Q: The target is a DUF1436 domain-containing protein from Escherichia coli: MNSVKHFPVGCITEVYEYKDYFWVIEKSFQVWPDEGGPTERVALAGSLPVHCTSKDIGDVCLKALLNFNSQKPPYKPWELTELRKLFCSWVGVKNWNSFYKNARYVWVMGDNLGKVEIIPVDNCNLFPYETGINDSAIYVDNGFDSEGLGSGIFKAFKYATNHPDRKK
The starting design is a nanobody: EVQLVESGGGLVQAGGSLRLSCAASGFTVSSNRMTWYRQAPGKEREWVAAISADGTTKYADSVKGRFTISRDNSKNTVYLQMNSLKPEDTAVYYCNVFRLGDNGFFRNYWGQGTQVTVSS

Structure prediction before any mutation:
């Protein structure tokens, strides 16, 4: 049996762009270590200047995808204040609203064949709040190729938006 | 296409009962883990109960003994029977399935939710 590289089931990471840096966030299922459902931010995988190479950001994102669901969420999902404080401590900011309202981000998801889907996010006030720009999704055939993964992330950021005043 | 439609919510007095329904289309409920979540105002979404493809049920500690998840495969519908309701159960209740999407990536699918309000 030849090994086929694959990602953990349902794996996702988030890549934020804020004040000239990328921030790569590791996630786990909220009901840990359950095999599905909504996810929670559990760690900072890394940060890089926005002028980093495709390989640099790809290496960090690949690590974050492979570490998916490796940590129990530190707080319950209704402990929003604590979750936001923790996130702010990773990024080094004092105020969640200032970070979130000024950030853009993408969702990065892996599958059982080693492929990656990258969905640019419209970070806005529309219910249910943030919305994937699915028509602009970027597909990477080999998510284990860090340069290819990073190139896909840069392409997705061309479409990600931050429009906090865009409404229903 | 996967769709989930919740119904059966409403206003009920503490100690009362409600039965929520989740009608599914685009997939077979008996072949998937189906999960109920709820979200109260100002709080994040909370896992409530699940029924696995093999029929095994699991419950959050806060609802164990009061809530029962079940399904009717002929109607492709999942139910949540909620007894001994408390004001703390007030929330929008969502049905969820985590399954492989048409493009080969796993996704969480959600219904629109149904409001449950428990008055003291």
């Amino acid at each position: 049996m030849n090994s086929v590289k694959h990602f953990p089931v349902g794996c996702i990471t988030e890549v934020y762009e804020y004040k000239d840096y990328f921030w790569v966030i590791e996630k786990s299922f909220q009901v840990w270590p359950d095999e599905g459902g909504p996810t929670e931010r559990v760690a900072l995988a890394g940060s890089l200047p926005v002028h980093c190479t495709s390989k640099d950001i790809g290496d960090v994102c690949l690590k974050a995808l492979l570490n998916f669901n490796s940590q129990k969420p530190p707080y319950k999902p209704w402990e929003l204040t604590e979750l936001r404080k923790l996130f702010c401590s990773w990024v080094g900011v004092k105020n969640w609203n200032s970070f979130y309202k000024n950030a853009r981000y993408v969702w990065v998801m892996g599958d059982n064949l080693g492929k990656v889907e990258i969905i640019p996010v419209d970070n806005c006030n529309l219910f249910p709040y943030e919305t994937g720009i699915n028509d602009s999704a970027i597909y990477v055939d080999n998510g284990f190729d860090s340069e290819g993964l990073g190139s896909g992330i840069f392409k997705a950021f061309k479409y990600a938006t931050n429009h906090p005043d865009r409404k229903k | 296409e996967v769709q989930l439609v919740e119904s059966g919510g409403g206003l009920v007095q503490a100690g009362g009962s409600l039965r929520l329904s989740c009608a599914a289309s685009g997939f077979t409920v008996s072949s998937n883990r189906m999960t109920w979540y709820r979200q109260a105002p100002g709080k994040e979404r909370e896992w409530v109960a699940a029924i696995s493809a093999d029929g095994t049920t699991k419950y959050a500690d806060s609802v164990k003994g009061r809530f029962t998840i079940s399904r009717d495969n002929s109607k492709n519908t999942v139910y949540l029977q909620m007894n001994s309701l408390k004001p703390e159960d007030t929330a929008v209740y969502y049905c969820n399935v985590f399954r492989l999407g048409d493009n080969g990536f796993f996704r969480n699918y959600w219904g629109q939710g149904t409001q449950v309000t428990v008055s003291s």
With residues numbered sequentially along each chain, how does it sit?

A: Structures and outcomes here are all computed and scored by a model, not measured in a lab. In the binder's CDR3, F105 lies against target M109, G110, D111, K115, V116, E117 and Y139. Nearby, N103 hydrogen-bonds to target E117 and Y139, and R107 forms a salt bridge with that glutamate. Binder F106 rests on target V9 and G10, and F98 on target F29 and G36. In CDR1, R33 pairs with target D34 and E35, while the framework meets target V31, P38, W78 and L80.

Q: What does F98S+F105Y in the binder do?

A: Predicted affinity falls sharply. Serine removes the ring that meets target F29, and tyrosine adds a hydroxyl at the patch around target M109. The mutant cannot be placed reliably, and either substitution could be responsible.

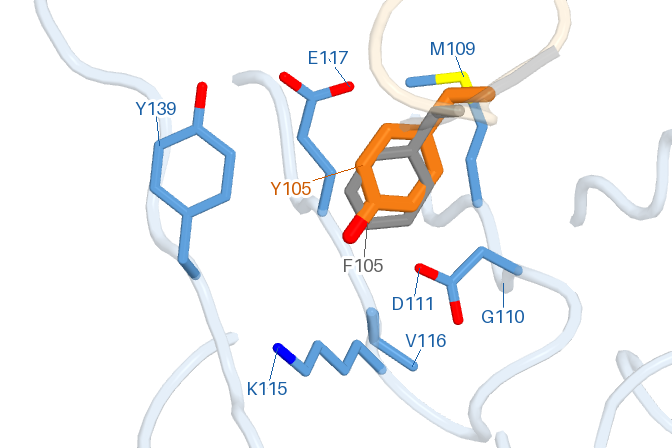
F105Y is shown with the old side chain in gray, the new one in orange, and target residues including M109, E117 and Y139 in blue. Dashes in these pictures mark polar contacts in a single prediction; only those that persist from model to model count as bonds in the text.

Q: And N103I+F105R?

A: It is far inferior to the start by the score, with no dependable pose. Isoleucine cannot make asparagine's side-chain hydrogen bonds to target E117 and Y139. Arginine puts a flexible, charged group where a flat ring lay, which may suit that patch poorly despite its acidic residues.

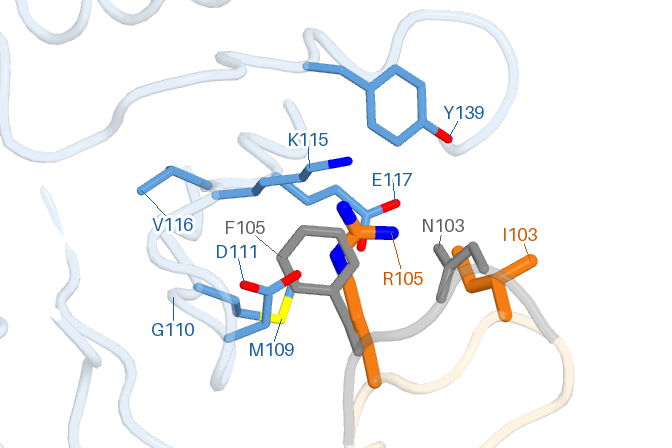
N103I+F105R appears with target M109, D111, E117 and Y139.

Q: What about F106V+R107K?

A: Predicted affinity falls. Valine offers less surface to target V9 and G10, and lysine keeps the charge but lacks arginine's forked tip for pairing with target E117. Both explanations are tentative, since the mutant's position is uncertain.

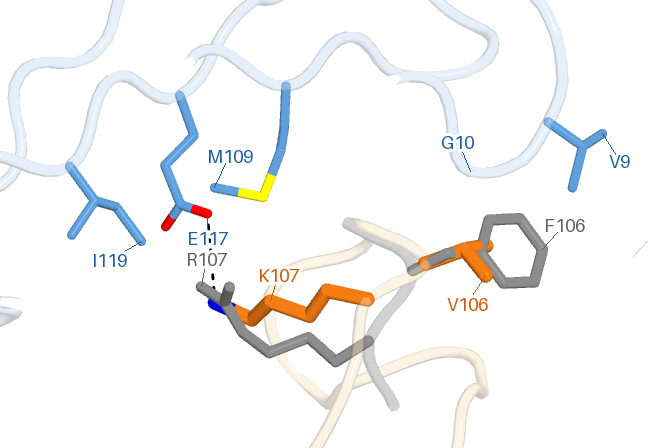
F106V+R107K is drawn with target V9, G10 and E117.

Q: How does G104K fare?

A: It is inferior by the score. Glycine and lysine alike only graze target D111, so the contacts do not explain it. The loop may need a backbone shape that glycine adopts more easily.

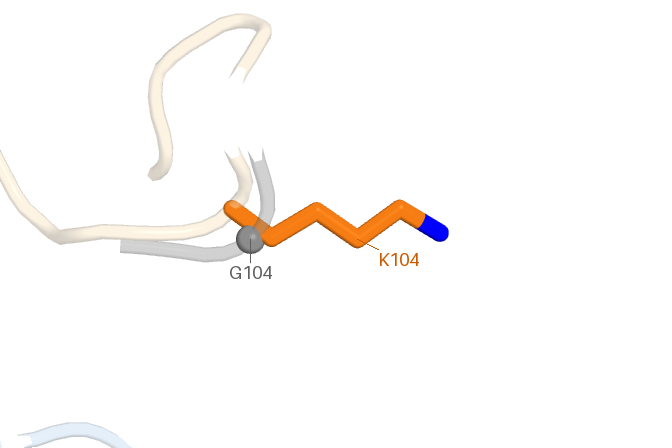
G104K is shown with no target residue near enough to draw.

Q: And R107P?

A: Predicted affinity falls steeply, and no trustworthy pose emerges. Proline cannot form the salt bridge to target E117, and it also constrains the backbone, so the loss could reflect charge, loop shape or both.

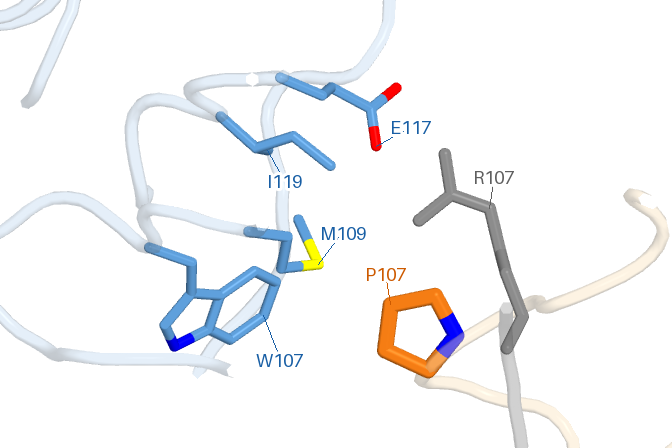
R107P is laid onto the earlier design's pose, beside target W107, M109, E117 and I119.

Q: What happens with F105K+R107H?

A: By the score, it is far inferior to the start. Its placement is unresolved, but lysine removes the ring lying against target M109 and Y139, and histidine, shorter than arginine and mostly neutral, is probably a poor partner for target E117.

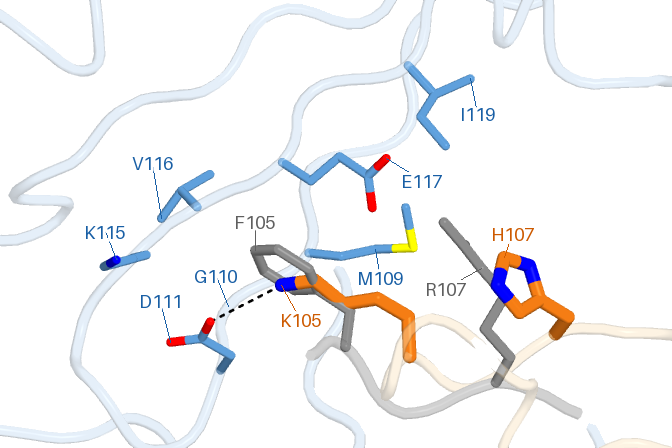
F105K+R107H appears with target M109, D111, E117 and I119.

Q: What does F98Y do?

A: Predicted affinity rises, making this mutant the running best. The ring still meets target F29, now lies against G37 and T39 instead of G36, and gains a hydrogen bond to the backbone of target G10. The added hydroxyl plausibly supplies a polar anchor while preserving aromatic packing. Elsewhere, binder R33 gains target V31 and G37, and binder Q39 reaches target Y129, while some framework contacts with target P38, W78 and L80 lapse.

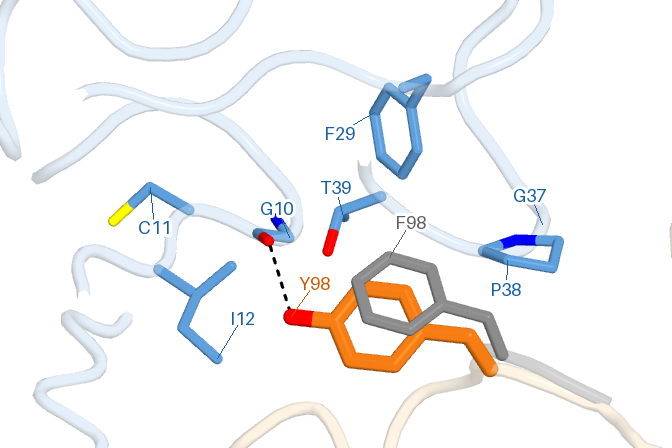
F98Y is shown with the old binder laid onto the new pose, near target G10, F29, G37 and T39.

Q: With Y98 carried forward, what about N96P+F105M?

A: Predicted affinity falls a long way, leaving no reliable pose. Binder N96 only brushes target P38, but proline there could distort the base of CDR3. Methionine keeps position 105 hydrophobic while giving up its flat ring. The effects cannot be separated.

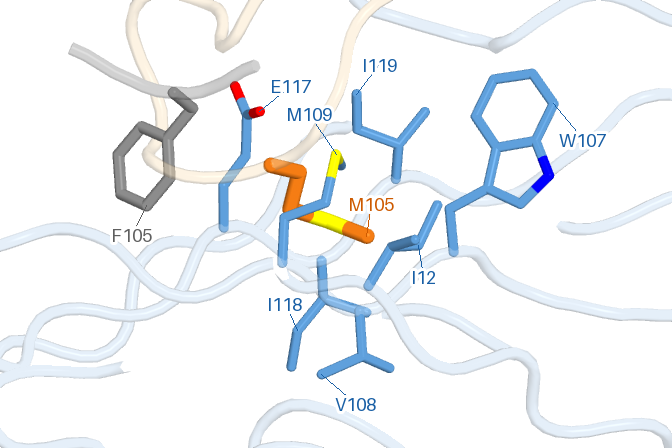
F105M is laid onto the earlier design's pose, near target W107, M109, E117 and I119.

Q: And N103L+F106I?

A: This mutant is far inferior by the score. Leucine loses the hydrogen bond to target E117 and scarcely reaches D111, while isoleucine meets target G10 and I12 instead of V9 and G10. The binder shifts: its Q39 gains a hydrogen bond to target Y129, but Y98 loses its bond to target G10 and F105 leaves target Y139. The disturbance seems to spread across CDR3.

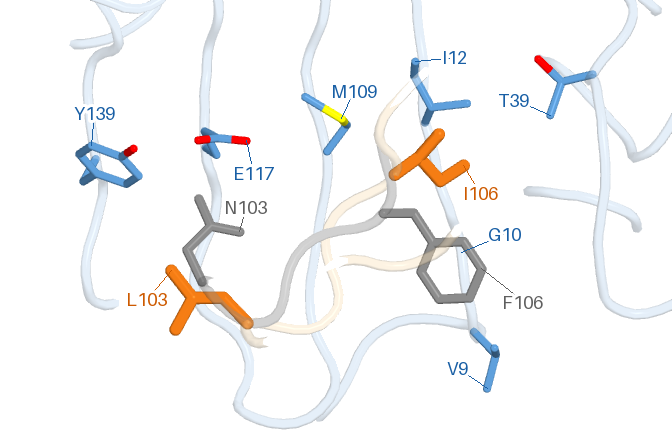
N103L+F106I is drawn with target V9, G10, I12, E117 and Y139.

Q: In CDR1, how does R33I+T35Q do?

A: Predicted affinity falls. Isoleucine lies against target W32, E35 and G37 but gives up the salt bridge to D34, and glutamine settles against target P38. Binder A50 and S52 gain target W32, yet binder W47 loses a hydrogen bond to target Q30, and binder D54 ends up near target E35. Repulsion between those acids may help offset the new packing.

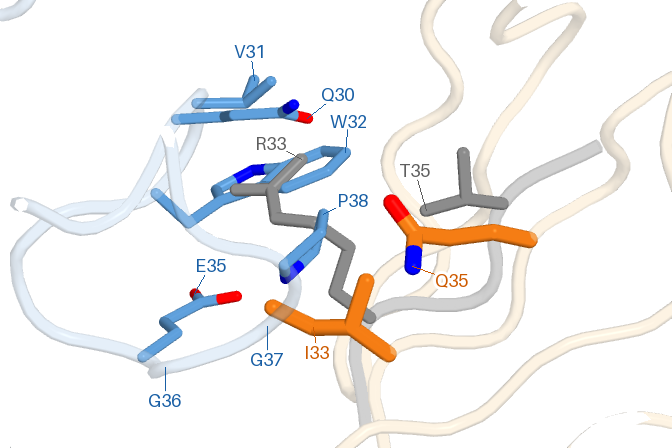
R33I+T35Q appears with target W32, E35, G37 and P38.

Q: What about Y98M+R107Y?

A: It is far inferior to the running best by the score, and its pose is uncertain. Methionine lacks the hydroxyl for bonding to target G10, and tyrosine has no positive charge for target E117, so both polar anchors are probably lost.

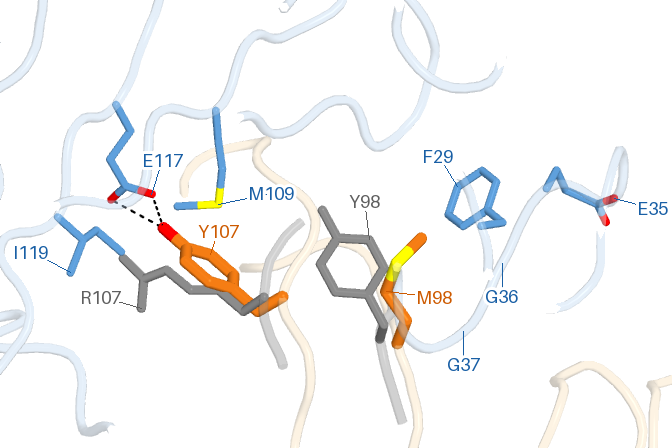
Y98M+R107Y is shown with target F29, G37, E117 and I119.

Q: And Y98S+N103K?

A: Predicted affinity falls. Serine keeps target G37 but loses F29, T39 and the bond to G10. Lysine trades the bond to target E117 for bonding and packing with Y139, and binder Q39 bonds to target Y129. Those gains apparently do not cover the losses.

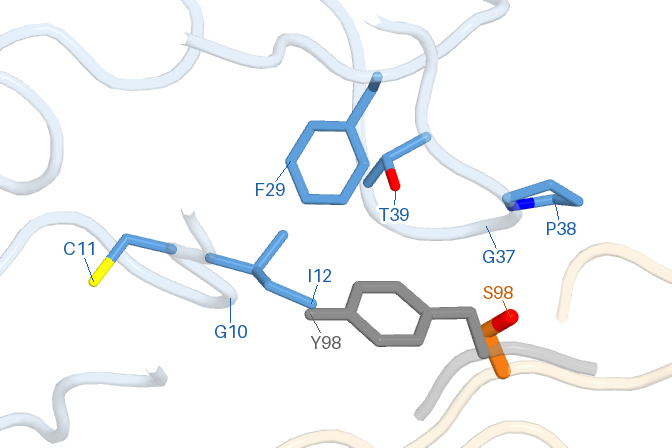
Y98S is drawn with target G10, F29, G37 and T39.

Q: What comes of N96F+F105Y?

A: There is a large fall in predicted affinity. Phenylalanine makes fuller contact with target P38, and tyrosine keeps all of the old ring's partners except target K115. The contacts hardly explain so large a loss; crowding at the base of CDR3 and a poorly accommodated hydroxyl are both possible.

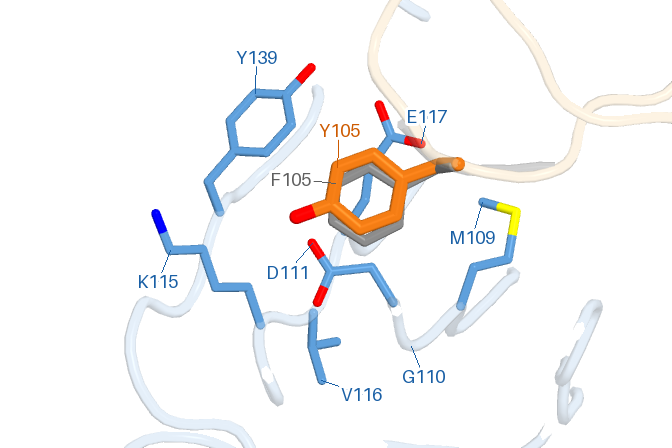
F105Y appears with target M109, K115, E117 and Y139.

Q: In CDR2, what does D54S+T56S do?

A: It is superior by the score and becomes the running best. Neither old residue has a lasting contact, whereas S54 hydrogen-bonds to target E35 and S56 rests on target W32. Binder R33 also bonds to the backbone of target Q30 and W32, though it leaves V31, and binder Y98 leaves target T39. A neutral hydroxyl plausibly suits the neighboring glutamate better than an acid does, but neither substitution is tested alone.

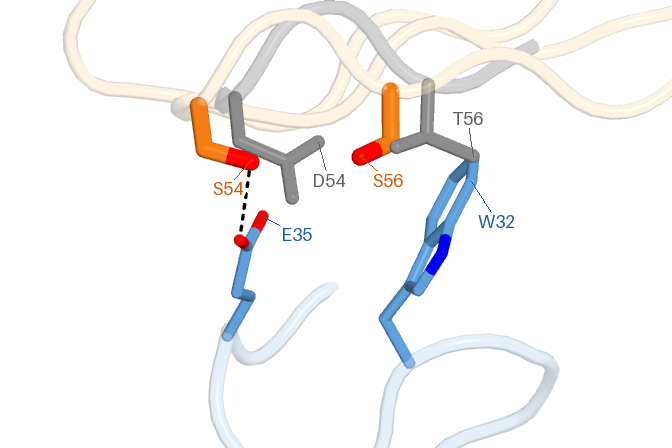
D54S+T56S is shown with target W32 and E35.

Q: Keeping those serines, what about R33P+D102S?

A: Predicted affinity rises greatly, and this mutant takes over as the running best. Proline gives up arginine's hydrogen bonds to the target backbone and fits against target W32, E35, G36 and G37. Binder S54 adds a backbone hydrogen bond to target E35, and Y98 gains packing with target G10 and T39 while leaving P38. Binder Y94 loses target Y129. A compact ring may let this target loop nestle closer. Position 102 has no persistent contact before or after, but removing its charge could also contribute.

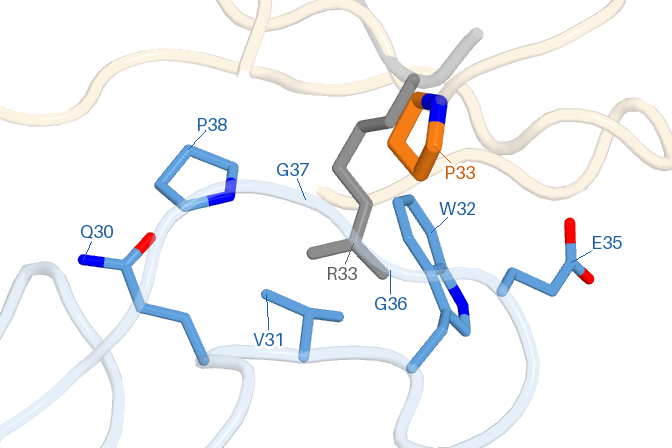
R33P is drawn with target W32, E35, G36 and G37.

Q: On that background, how does K58L fare?

A: Predicted affinity is essentially unchanged, so the running best keeps K58. Leucine retains target V31 and exchanges target W32 for W78. The position may mainly need a hydrocarbon surface, which either side chain provides.

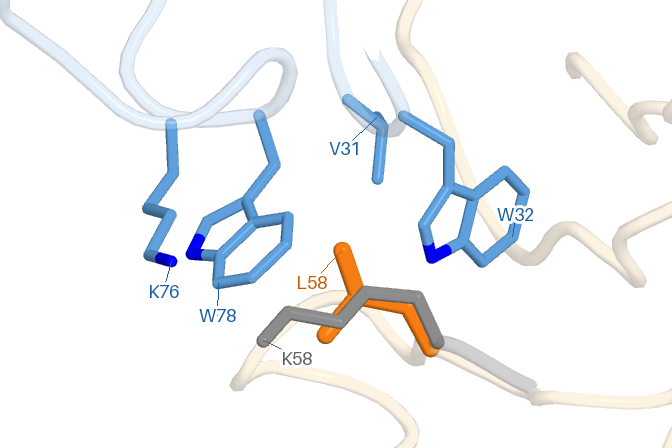
K58L appears with target V31, W32, K76 and W78.

Q: And P33Q+Y98P?

A: By the score, it is far inferior. Glutamine keeps target W32 and G37 and adds P38, but loses E35 and G36. Proline at 98 meets only target G37 and P38, forfeiting F29, T39 and the bond to G10. Binder N103 gains a bond to target Y139, while W47 loses its bond to target Q30. Both substitutions may loosen the fit around this target loop.

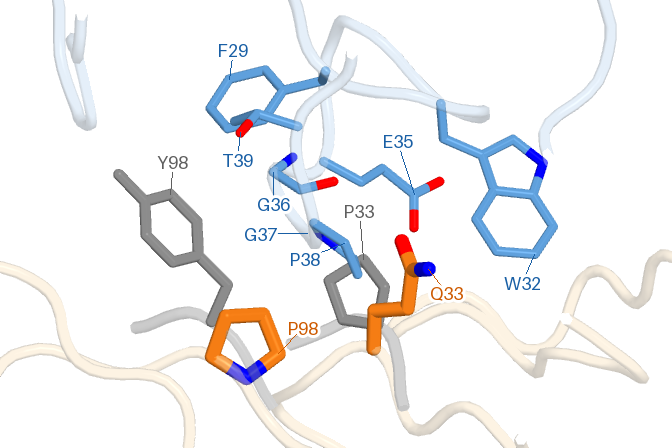
P33Q+Y98P is shown with target F29, W32, G37 and P38.

Q: What does I51A+F106R do?

A: Predicted affinity falls. Position 51 only skims target W32 with either side chain. Arginine keeps target G10 but loses V9, and binder Y98 loses both its bond and its packing with that glycine. Binder P33 also leaves target G36. The F106 ring may help hold Y98 in place, though alanine could separately weaken the nanobody's core.

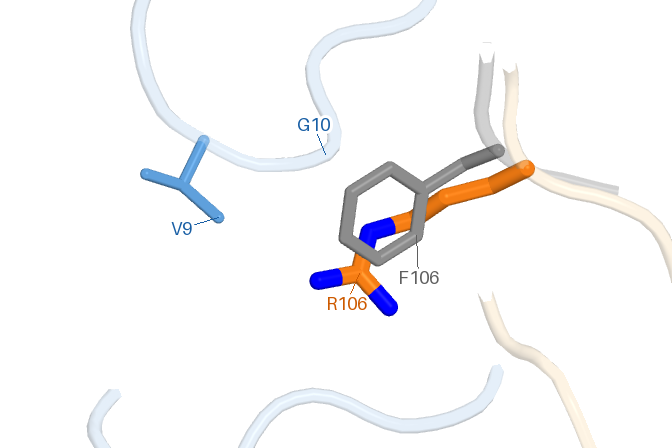
F106R is drawn with target V9 and G10.

Q: Which design is best overall?

A: The one carrying R33P+D54S+T56S+F98Y+D102S, with predicted affinity far above the start and a confidently modelled interface.
Its sequence is: EVQLVESGGGLVQAGGSLRLSCAASGFTVSSNPMTWYRQAPGKEREWVAAISASGSTKYADSVKGRFTISRDNSKNTVYLQMNSLKPEDTAVYYCNVYRLGSNGFFRNYWGQGTQVTVSS

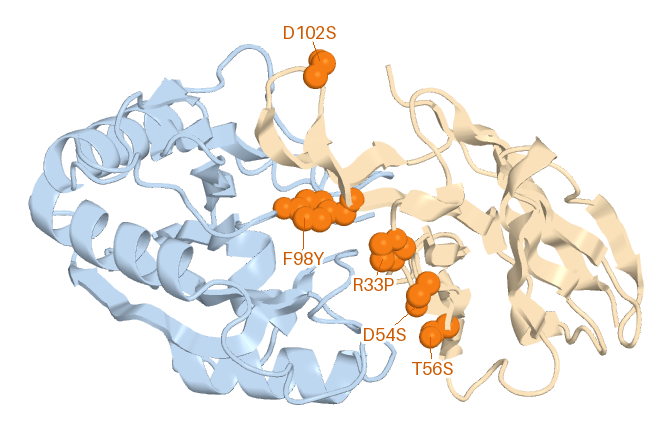
The whole final complex shows the target in pale blue and the binder in pale orange, with side chains that differ from the start as orange spheres.

Q: So what does this target want from a binder?

A: The predictions favor an aromatic CDR3 with polar anchors. The clearest case is tyrosine at 98, which meets target F29 and bonds to the backbone of target G10. They also favor keeping F105 against the patch around target M109 and Y139, F106 on target V9 and G10, N103 and R107 facing target E117, and glycine at 104. The evidence for 103, 105 and 106 comes only from paired substitutions.

Around target W32 to G37, they favor compact, uncharged side chains: proline at 33 and serines at 54 and 56, again introduced in pairs. Position 58 accepts lysine or leucine. They disfavor proline at 96, 98 or 107, replacing F105 even with tyrosine, losing the ring at 98 or 106, and probably an acid beside target E35.